The target is a MIP18 family-like domain-containing protein from Cyanophyceae.

Target sequence: MNNSLKTKEDVIALVQTKMNEVYDPCGLARGLSIGMVDMGLICSIDVEPVDNTWKVFLRIRFTSAGCEYFPYFEREIRERLEVYQQIESISLEWDKNMDWTPENLSEVAKSKLEEHNEKLLSAALQRQQLR

Starting binder: QKRLLQKLIIALNFFIRFLKNPGSKEGRMNYQFANIALYLLEKKVPDPEIKKMFKDIRKRAHKLKNAKEDSKEERESLIKQLRRVIKILEKKIQ

Predicted complex (target, then binder):
Amino acid sequence: MNNSLKTKEDVIALVQTKMNEVYDPCGLARGLSIGMVDMGLICSIDVEPVDNTWKVFLRIRFTSAGCEYFPYFEREIRERLEVYQQIESISLEWDKNMDWTPENLSEVAKSKLEEHNEKLLSAALQRQQLR
Amino acid sequence: QKRLLQKLIIALNFFIRFLKNPGSKEGRMNYQFANIALYLLEKKVPDPEIKKMFKDIRKRAHKLKNAKEDSKEERESLIKQLRRVIKILEKKIQ
Repeated sequence: MNNSLKTKEDVIALVQTKMNEVYDPCGLARGLSIGMVDMGLICSIDVEPVDNTWKVFLRIRFTSAGCEYFPYFEREIRERLEVYQQIESISLEWDKNMDWTPENLSEVAKSKLEEHNEKLLSAALQRQQLR
Repeated sequence: QKRLLQKLIIALNFFIRFLKNPGSKEGRMNYQFANIALYLLEKKVPDPEIKKMFKDIRKRAHKLKNAKEDSKEERESLIKQLRRVIKILEKKIQ
């Protein structure tokens, strides 16, 4: 029995950790493992106690693709969280404001993306100079 | 710095690739790359006129991506703006 889920803070920390194990699909296509928390895809995490369990309310956003990726995120999030008996339910909503910007990236994500982008841009520059 | 401006031009061309094929997986990846690359690179640019041009471009691209109806005219207009910005950057490199 996991006793670490006694407070709202414990549940929120678990949810954040597990959601950050769900990688952004566009990054995966490029060989980058950047979790959805680091990518800035979380709008809110709200939790409410129900008896000895918790209801979890998640609101997420996407970088570029609309509803196409929602089933992927829903599946990956539920697989990682529904194993916890202390979580009674998960409500997942897509924020349709489409307000994600690169400013939402964590410092970890910025570092990984800067390194990757510098490699791609430098390679593209080199190809131009060799022509 | 010349290399910084050259990298910005490459990233702008990735935006053009997206605008020419916005509904494809490749197009969405080009958009994400260009949007992030321009944001990270423009922080290193000291020229506020260039920073403003890139912020305007990102705002237009965001609005076009989120529009209910795809507008070929708006995509072509933004491509023309991107090409004008590329010309400005090329002159600054020379």

All structures and binding changes described here were predicted, not measured.

With K25R in the binder's second helix, predicted binding was about the same as for the starting design. The lysine had no consistent partner and the arginine only grazed target Y69, so the swap apparently added little and was dropped.

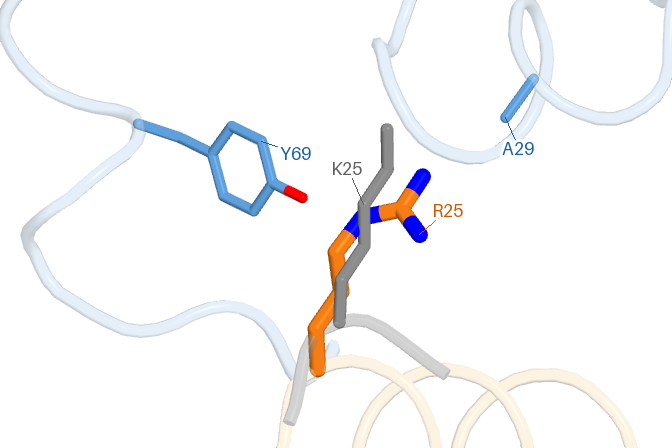
K25R near target A29 and Y69, with the old side chain gray, the new one orange and target residues blue. These views use one predicted model apiece and draw its polar contacts as dashes; the text counts only contacts that most of the models share.

The candidate with R3E and K7E, both in helix 1, lost much predicted strength against the starting design. R3 had been peripheral, but K7 had formed a salt bridge with target E118. Reversing the charge removed that bridge and may have added repulsion, though the mutations were not separated.

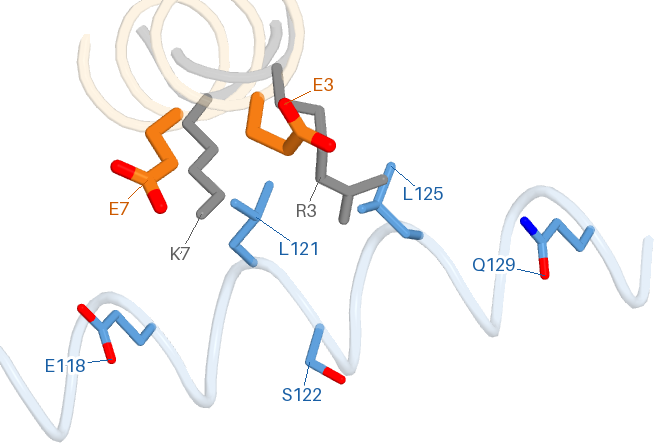
R3E and K7E beside target E118, L121, S122 and L125.

For A11I, also in helix 1, predicted binding improved. Alanine had scarcely reached target L121, whereas isoleucine rested against it, probably filling spare room in a hydrophobic patch. Binder R3 also gained a hydrogen bond to target S122. This became the best design so far.

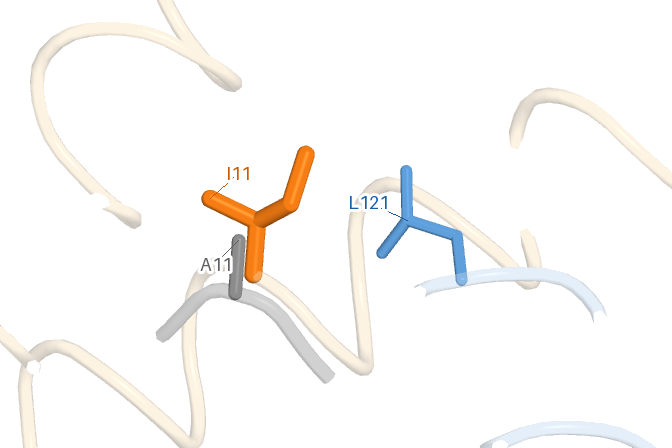
A11I beside target L121.

With R28K and L40D in helix 2, modelled binding appeared greatly diminished. Position 28 traded its salt bridge with target E68 for a hydrogen bond to the A65 backbone. L40 had lain against target K110, L113 and E114, while aspartate kept only E114, a like charge. Putting an acid in that hydrophobic contact was a likely cost.

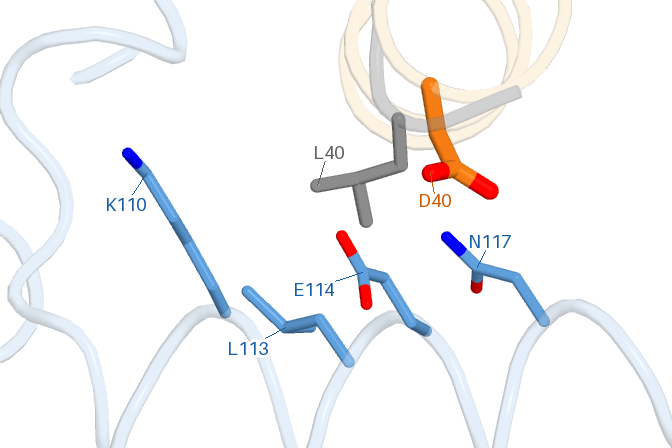
L40D among target K110, L113, E114 and N117.

Together, M29I in helix 2 and L82I in helix 4 increased predicted affinity. I29 gave up methionine's backbone hydrogen bond to target R30 but nestled against both C26 and R30. Binder Q32, F33 and I36 gained contacts with target D24, R30 and L105, respectively. Position 82 had no lasting target contact either way, though an indirect effect remained possible. Both mutations were carried forward.

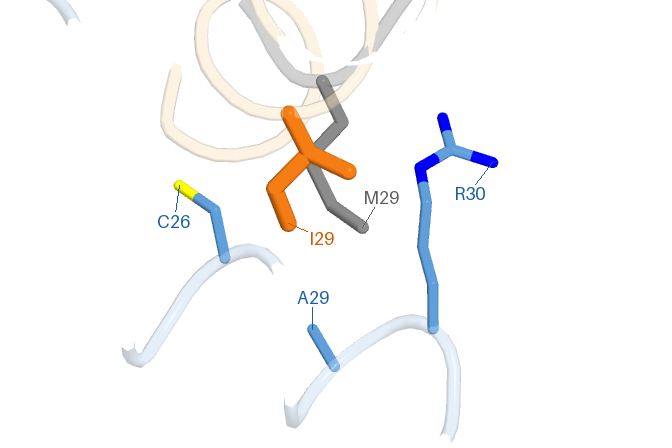
M29I beside target C26, A29 and R30.

With I10L in helix 1 and R28N in helix 2, binding was predicted to match the best design so far. L10 lost target Q128 but retained L121, A124 and L125. N28 gave up the E68 bridge and hydrogen-bonded to the target's G66 backbone. That suggested the bridge was dispensable, pointing further toward L40D in the earlier loss. Neither mutation was kept.

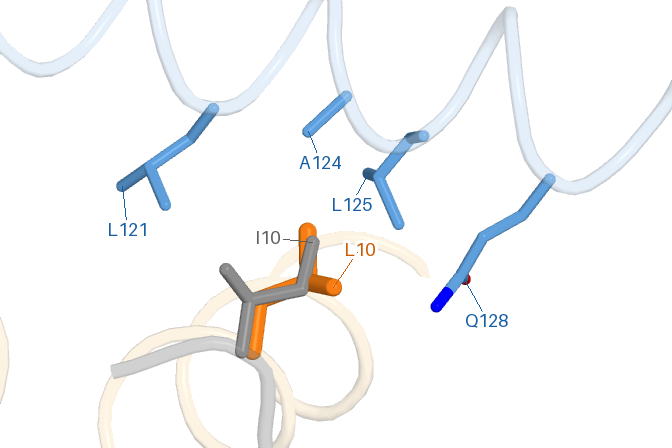
I10L facing target L121, A124, L125 and Q128.

With R3I and K7F in helix 1, predicted binding was far weaker than for the best design so far. I3 met target L121 and L125, and F7 met L120 and L121, but the E118 salt bridge disappeared. Extra hydrophobic contact seemingly could not replace the charge pairing.

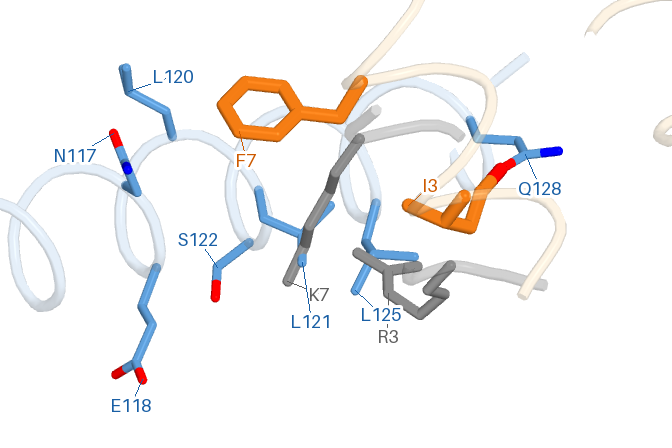
R3I and K7F near target E118, L120, L121 and L125.

The candidate with Y31T and Y39F, both in helix 2, lost a great deal of predicted strength. F39 preserved tyrosine's contacts with target P102 and E103, but the shorter T31 no longer reached S64. Binder Q32 also lost hydrogen bonds to target D24 and T63, gaining one to the T63 backbone instead. Y31T looked the likelier cause, but was not tested alone.

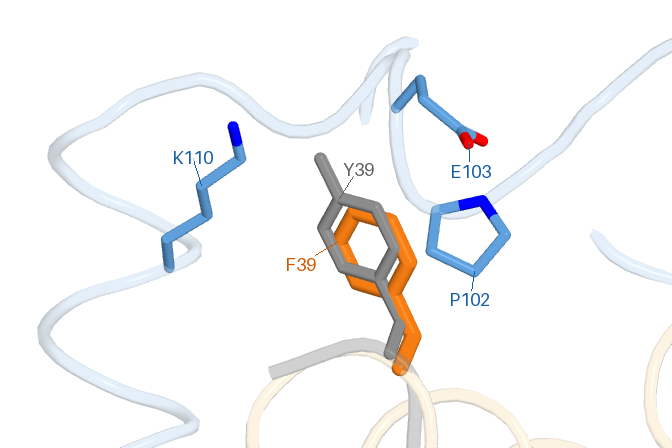
Y39F beside target P102, E103 and K110.

For K52E and K65A in helix 3, predicted binding improved. Position 52 had no regular target partner before or after. K65 had hydrogen-bonded to the target's T63 backbone, while alanine only brushed that loop, and a hydrogen bond to the target's M98 backbone passed from binder N66 to H62. These contacts did not readily explain the gain. Both mutations joined the best design so far.

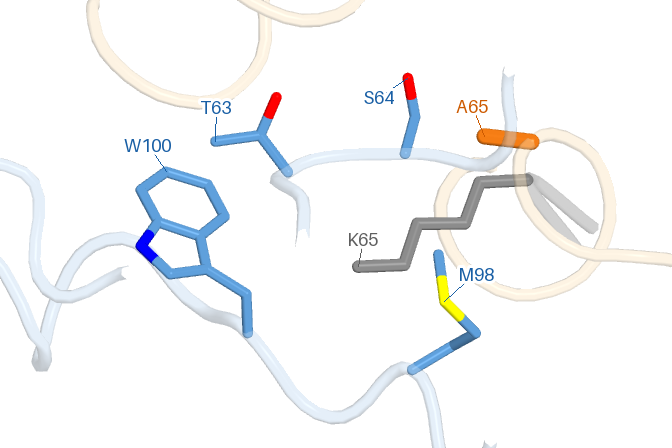
K65A near target T63, S64, M98 and W100.

With Q6V and I10M in helix 1, modelled binding appeared diminished. V6 still touched target L125, and M10 kept isoleucine's partners, L121, A124, L125 and Q128. The contacts left this loss unexplained.

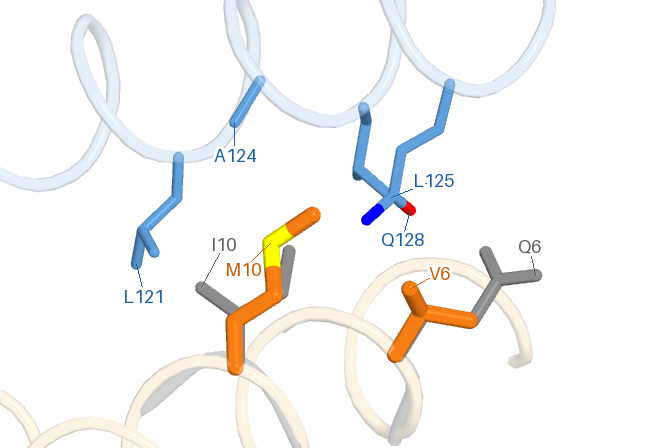
Q6V and I10M facing target L121, A124, L125 and Q128.

Combining K7E in helix 1 with L41E in helix 2 sharply decreased predicted affinity. E7 stayed against target L121 and L125 without bridging to E118, and position 41 lost its faint contact with L121. Added negative charge probably suited this acidic stretch of target helix poorly.

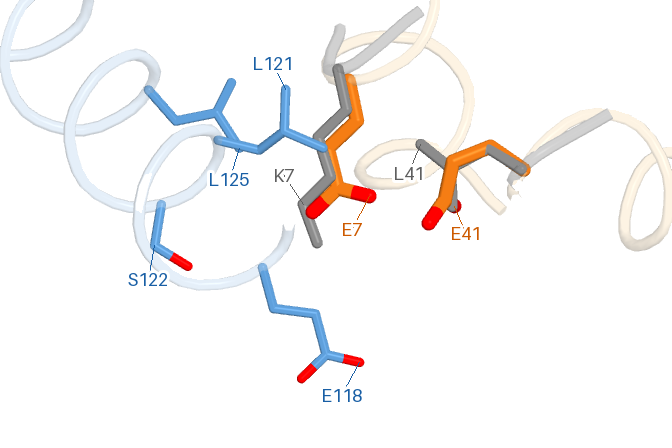
K7E and L41E near target E118, L121, S122 and L125.

With Y39W in helix 2 and H62R in helix 3, the binder was expected to bind about as well as before. W39 retained target P102 and E103 and added K110, which binder L40 lost. R62 kept the hydrogen bond to the target's M98 backbone, added one to W100, and exchanged D99 for T101. The larger side chains brought no evident net benefit and were not kept.

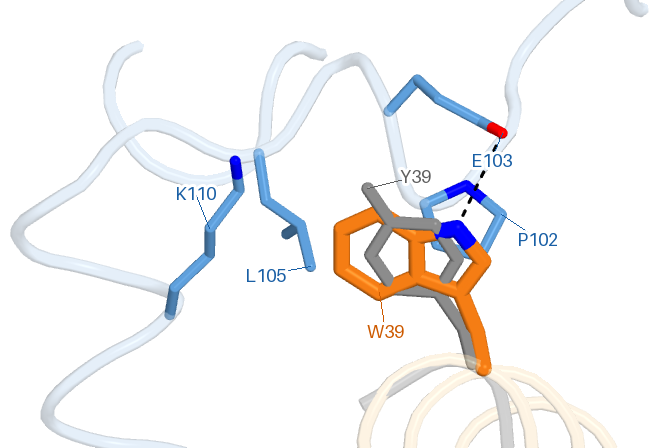
Y39W beside target P102, E103, L105 and K110.

With N35F alone in helix 2, predicted binding was much weaker than for the best design so far. Asparagine had rested on target P102, and phenylalanine reached W100 as well. However, binder R3 lost target S122 and L125, and R28 lost Y69. The ring may have been too bulky, disturbing the fit elsewhere.

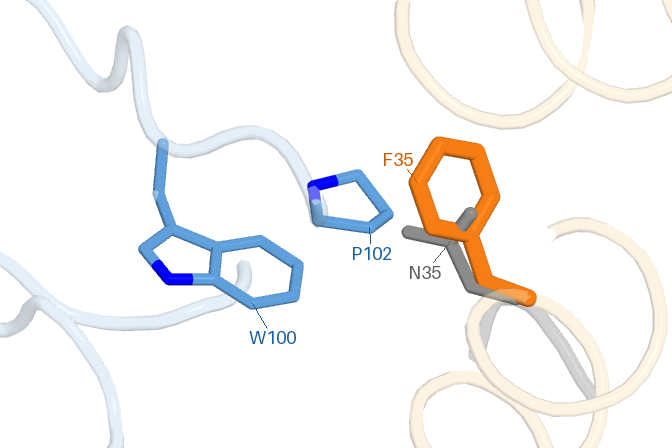
N35F beside target W100 and P102.

The candidate with Q6I in helix 1 and A37L in helix 2 lost substantial predicted strength. I6 kept the contact with target L125, while L37 pressed against N117, which alanine had only skimmed. Binder R3, R28 and I29 lost contacts as others formed. Crowding at position 37 was plausible, although position 6 had also changed to a branched residue in an earlier weakened candidate.

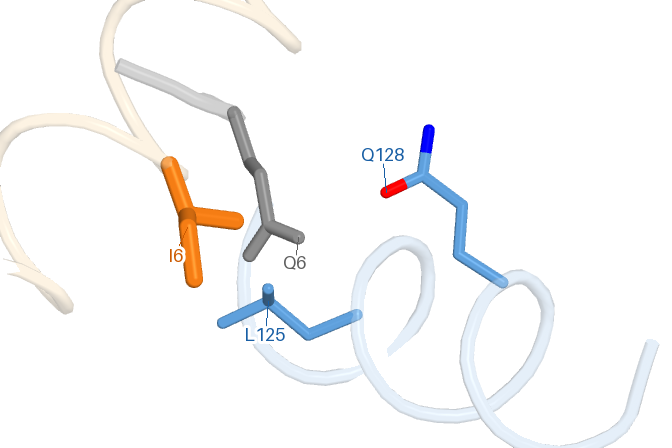
Q6I near target L125 and Q128.

For F33H and L41R in helix 2, predicted binding deteriorated markedly. F33 had sat among target R30, N117, L120 and L121, but the more polar histidine touched only L28. R41 formed salt bridges with target E114 and E118, which apparently could not offset the lost aromatic packing, and binder R28 lost its bridge to E68.

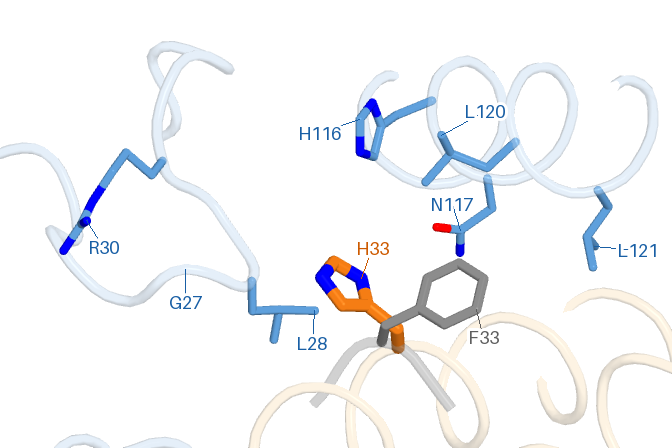
F33H near target L28, R30, N117, L120 and L121.

With L40M in helix 2, modelled binding appeared unaffected. Methionine retained target K110, L113 and E114, consistent with this site accepting another hydrophobic side chain of similar size. Leucine stayed.

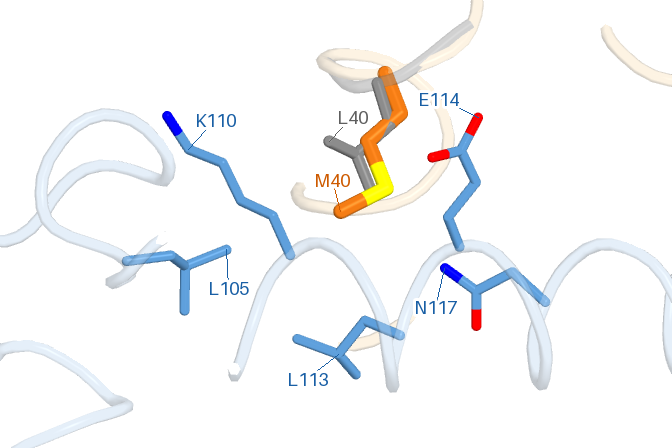
L40M among target K110, L113 and E114.

Together, K7T in helix 1 and N66W in helix 3 greatly decreased predicted affinity. Threonine lost the bridge to target E118. N66 had hydrogen-bonded to the target's A65 backbone and touched M98, while tryptophan spread over F62 through A65 and M98 without that bond. The binder also shifted on the target, and either mutation could have been responsible.

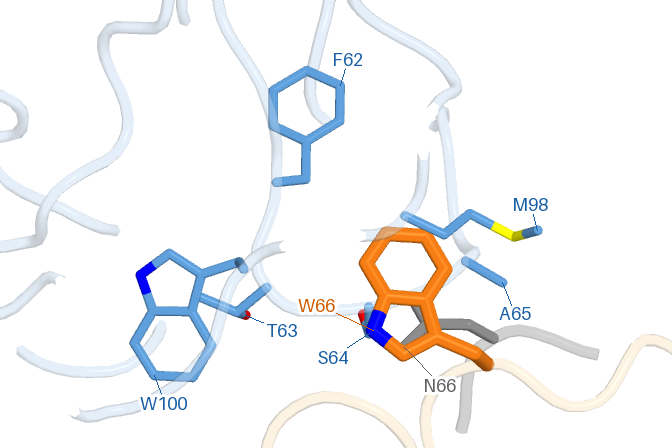
N66W against target F62, T63, S64, A65 and M98.

The best design overall carried A11I, M29I, K52E, K65A and L82I. It was predicted to bind far better than the starting design, with a confidently modelled interface.

Final binder: QKRLLQKLIIILNFFIRFLKNPGSKEGRINYQFANIALYLLEKKVPDPEIKEMFKDIRKRAHKLANAKEDSKEERESLIKQIRRVIKILEKKIQ

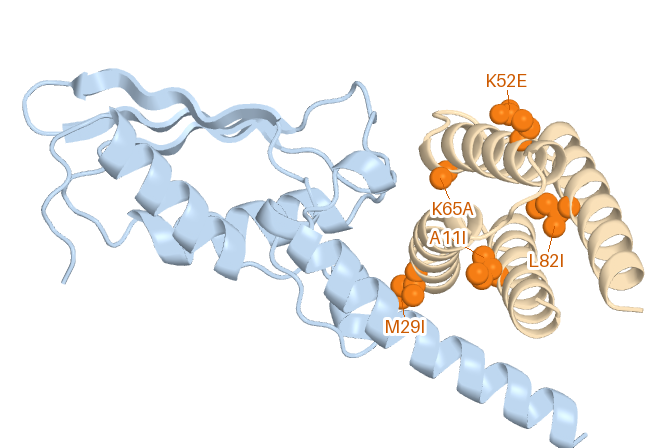
The final complex, with the target pale blue, the binder pale orange and side chains that differ from the start as orange spheres.

For this target, the predictions favored hydrophobic cover of the helix bearing L113, L120, L121 and L125, supplied by binder I10, I11, F33, I36 and L40. Isoleucine at 11 was the only gain isolated to one mutation, and position 40 accepted leucine or methionine. They also favored lysine at 7, opposite target E118: every candidate replacing it fared far worse, although each carried a second mutation.

At the target's loops and nearby C26, the favored binder had hydrophobic I29, aromatic Y31 and Y39, and polar Q32, H62 and N66 for hydrogen bonding. Positions 25 and 28 appeared more forgiving. The predictions argued against a bulky ring at 35 and, less certainly because the mutations came in pairs, against acids facing target E114 and E118, loss of the rings at 31 or 33, and added bulk at 37 or 66.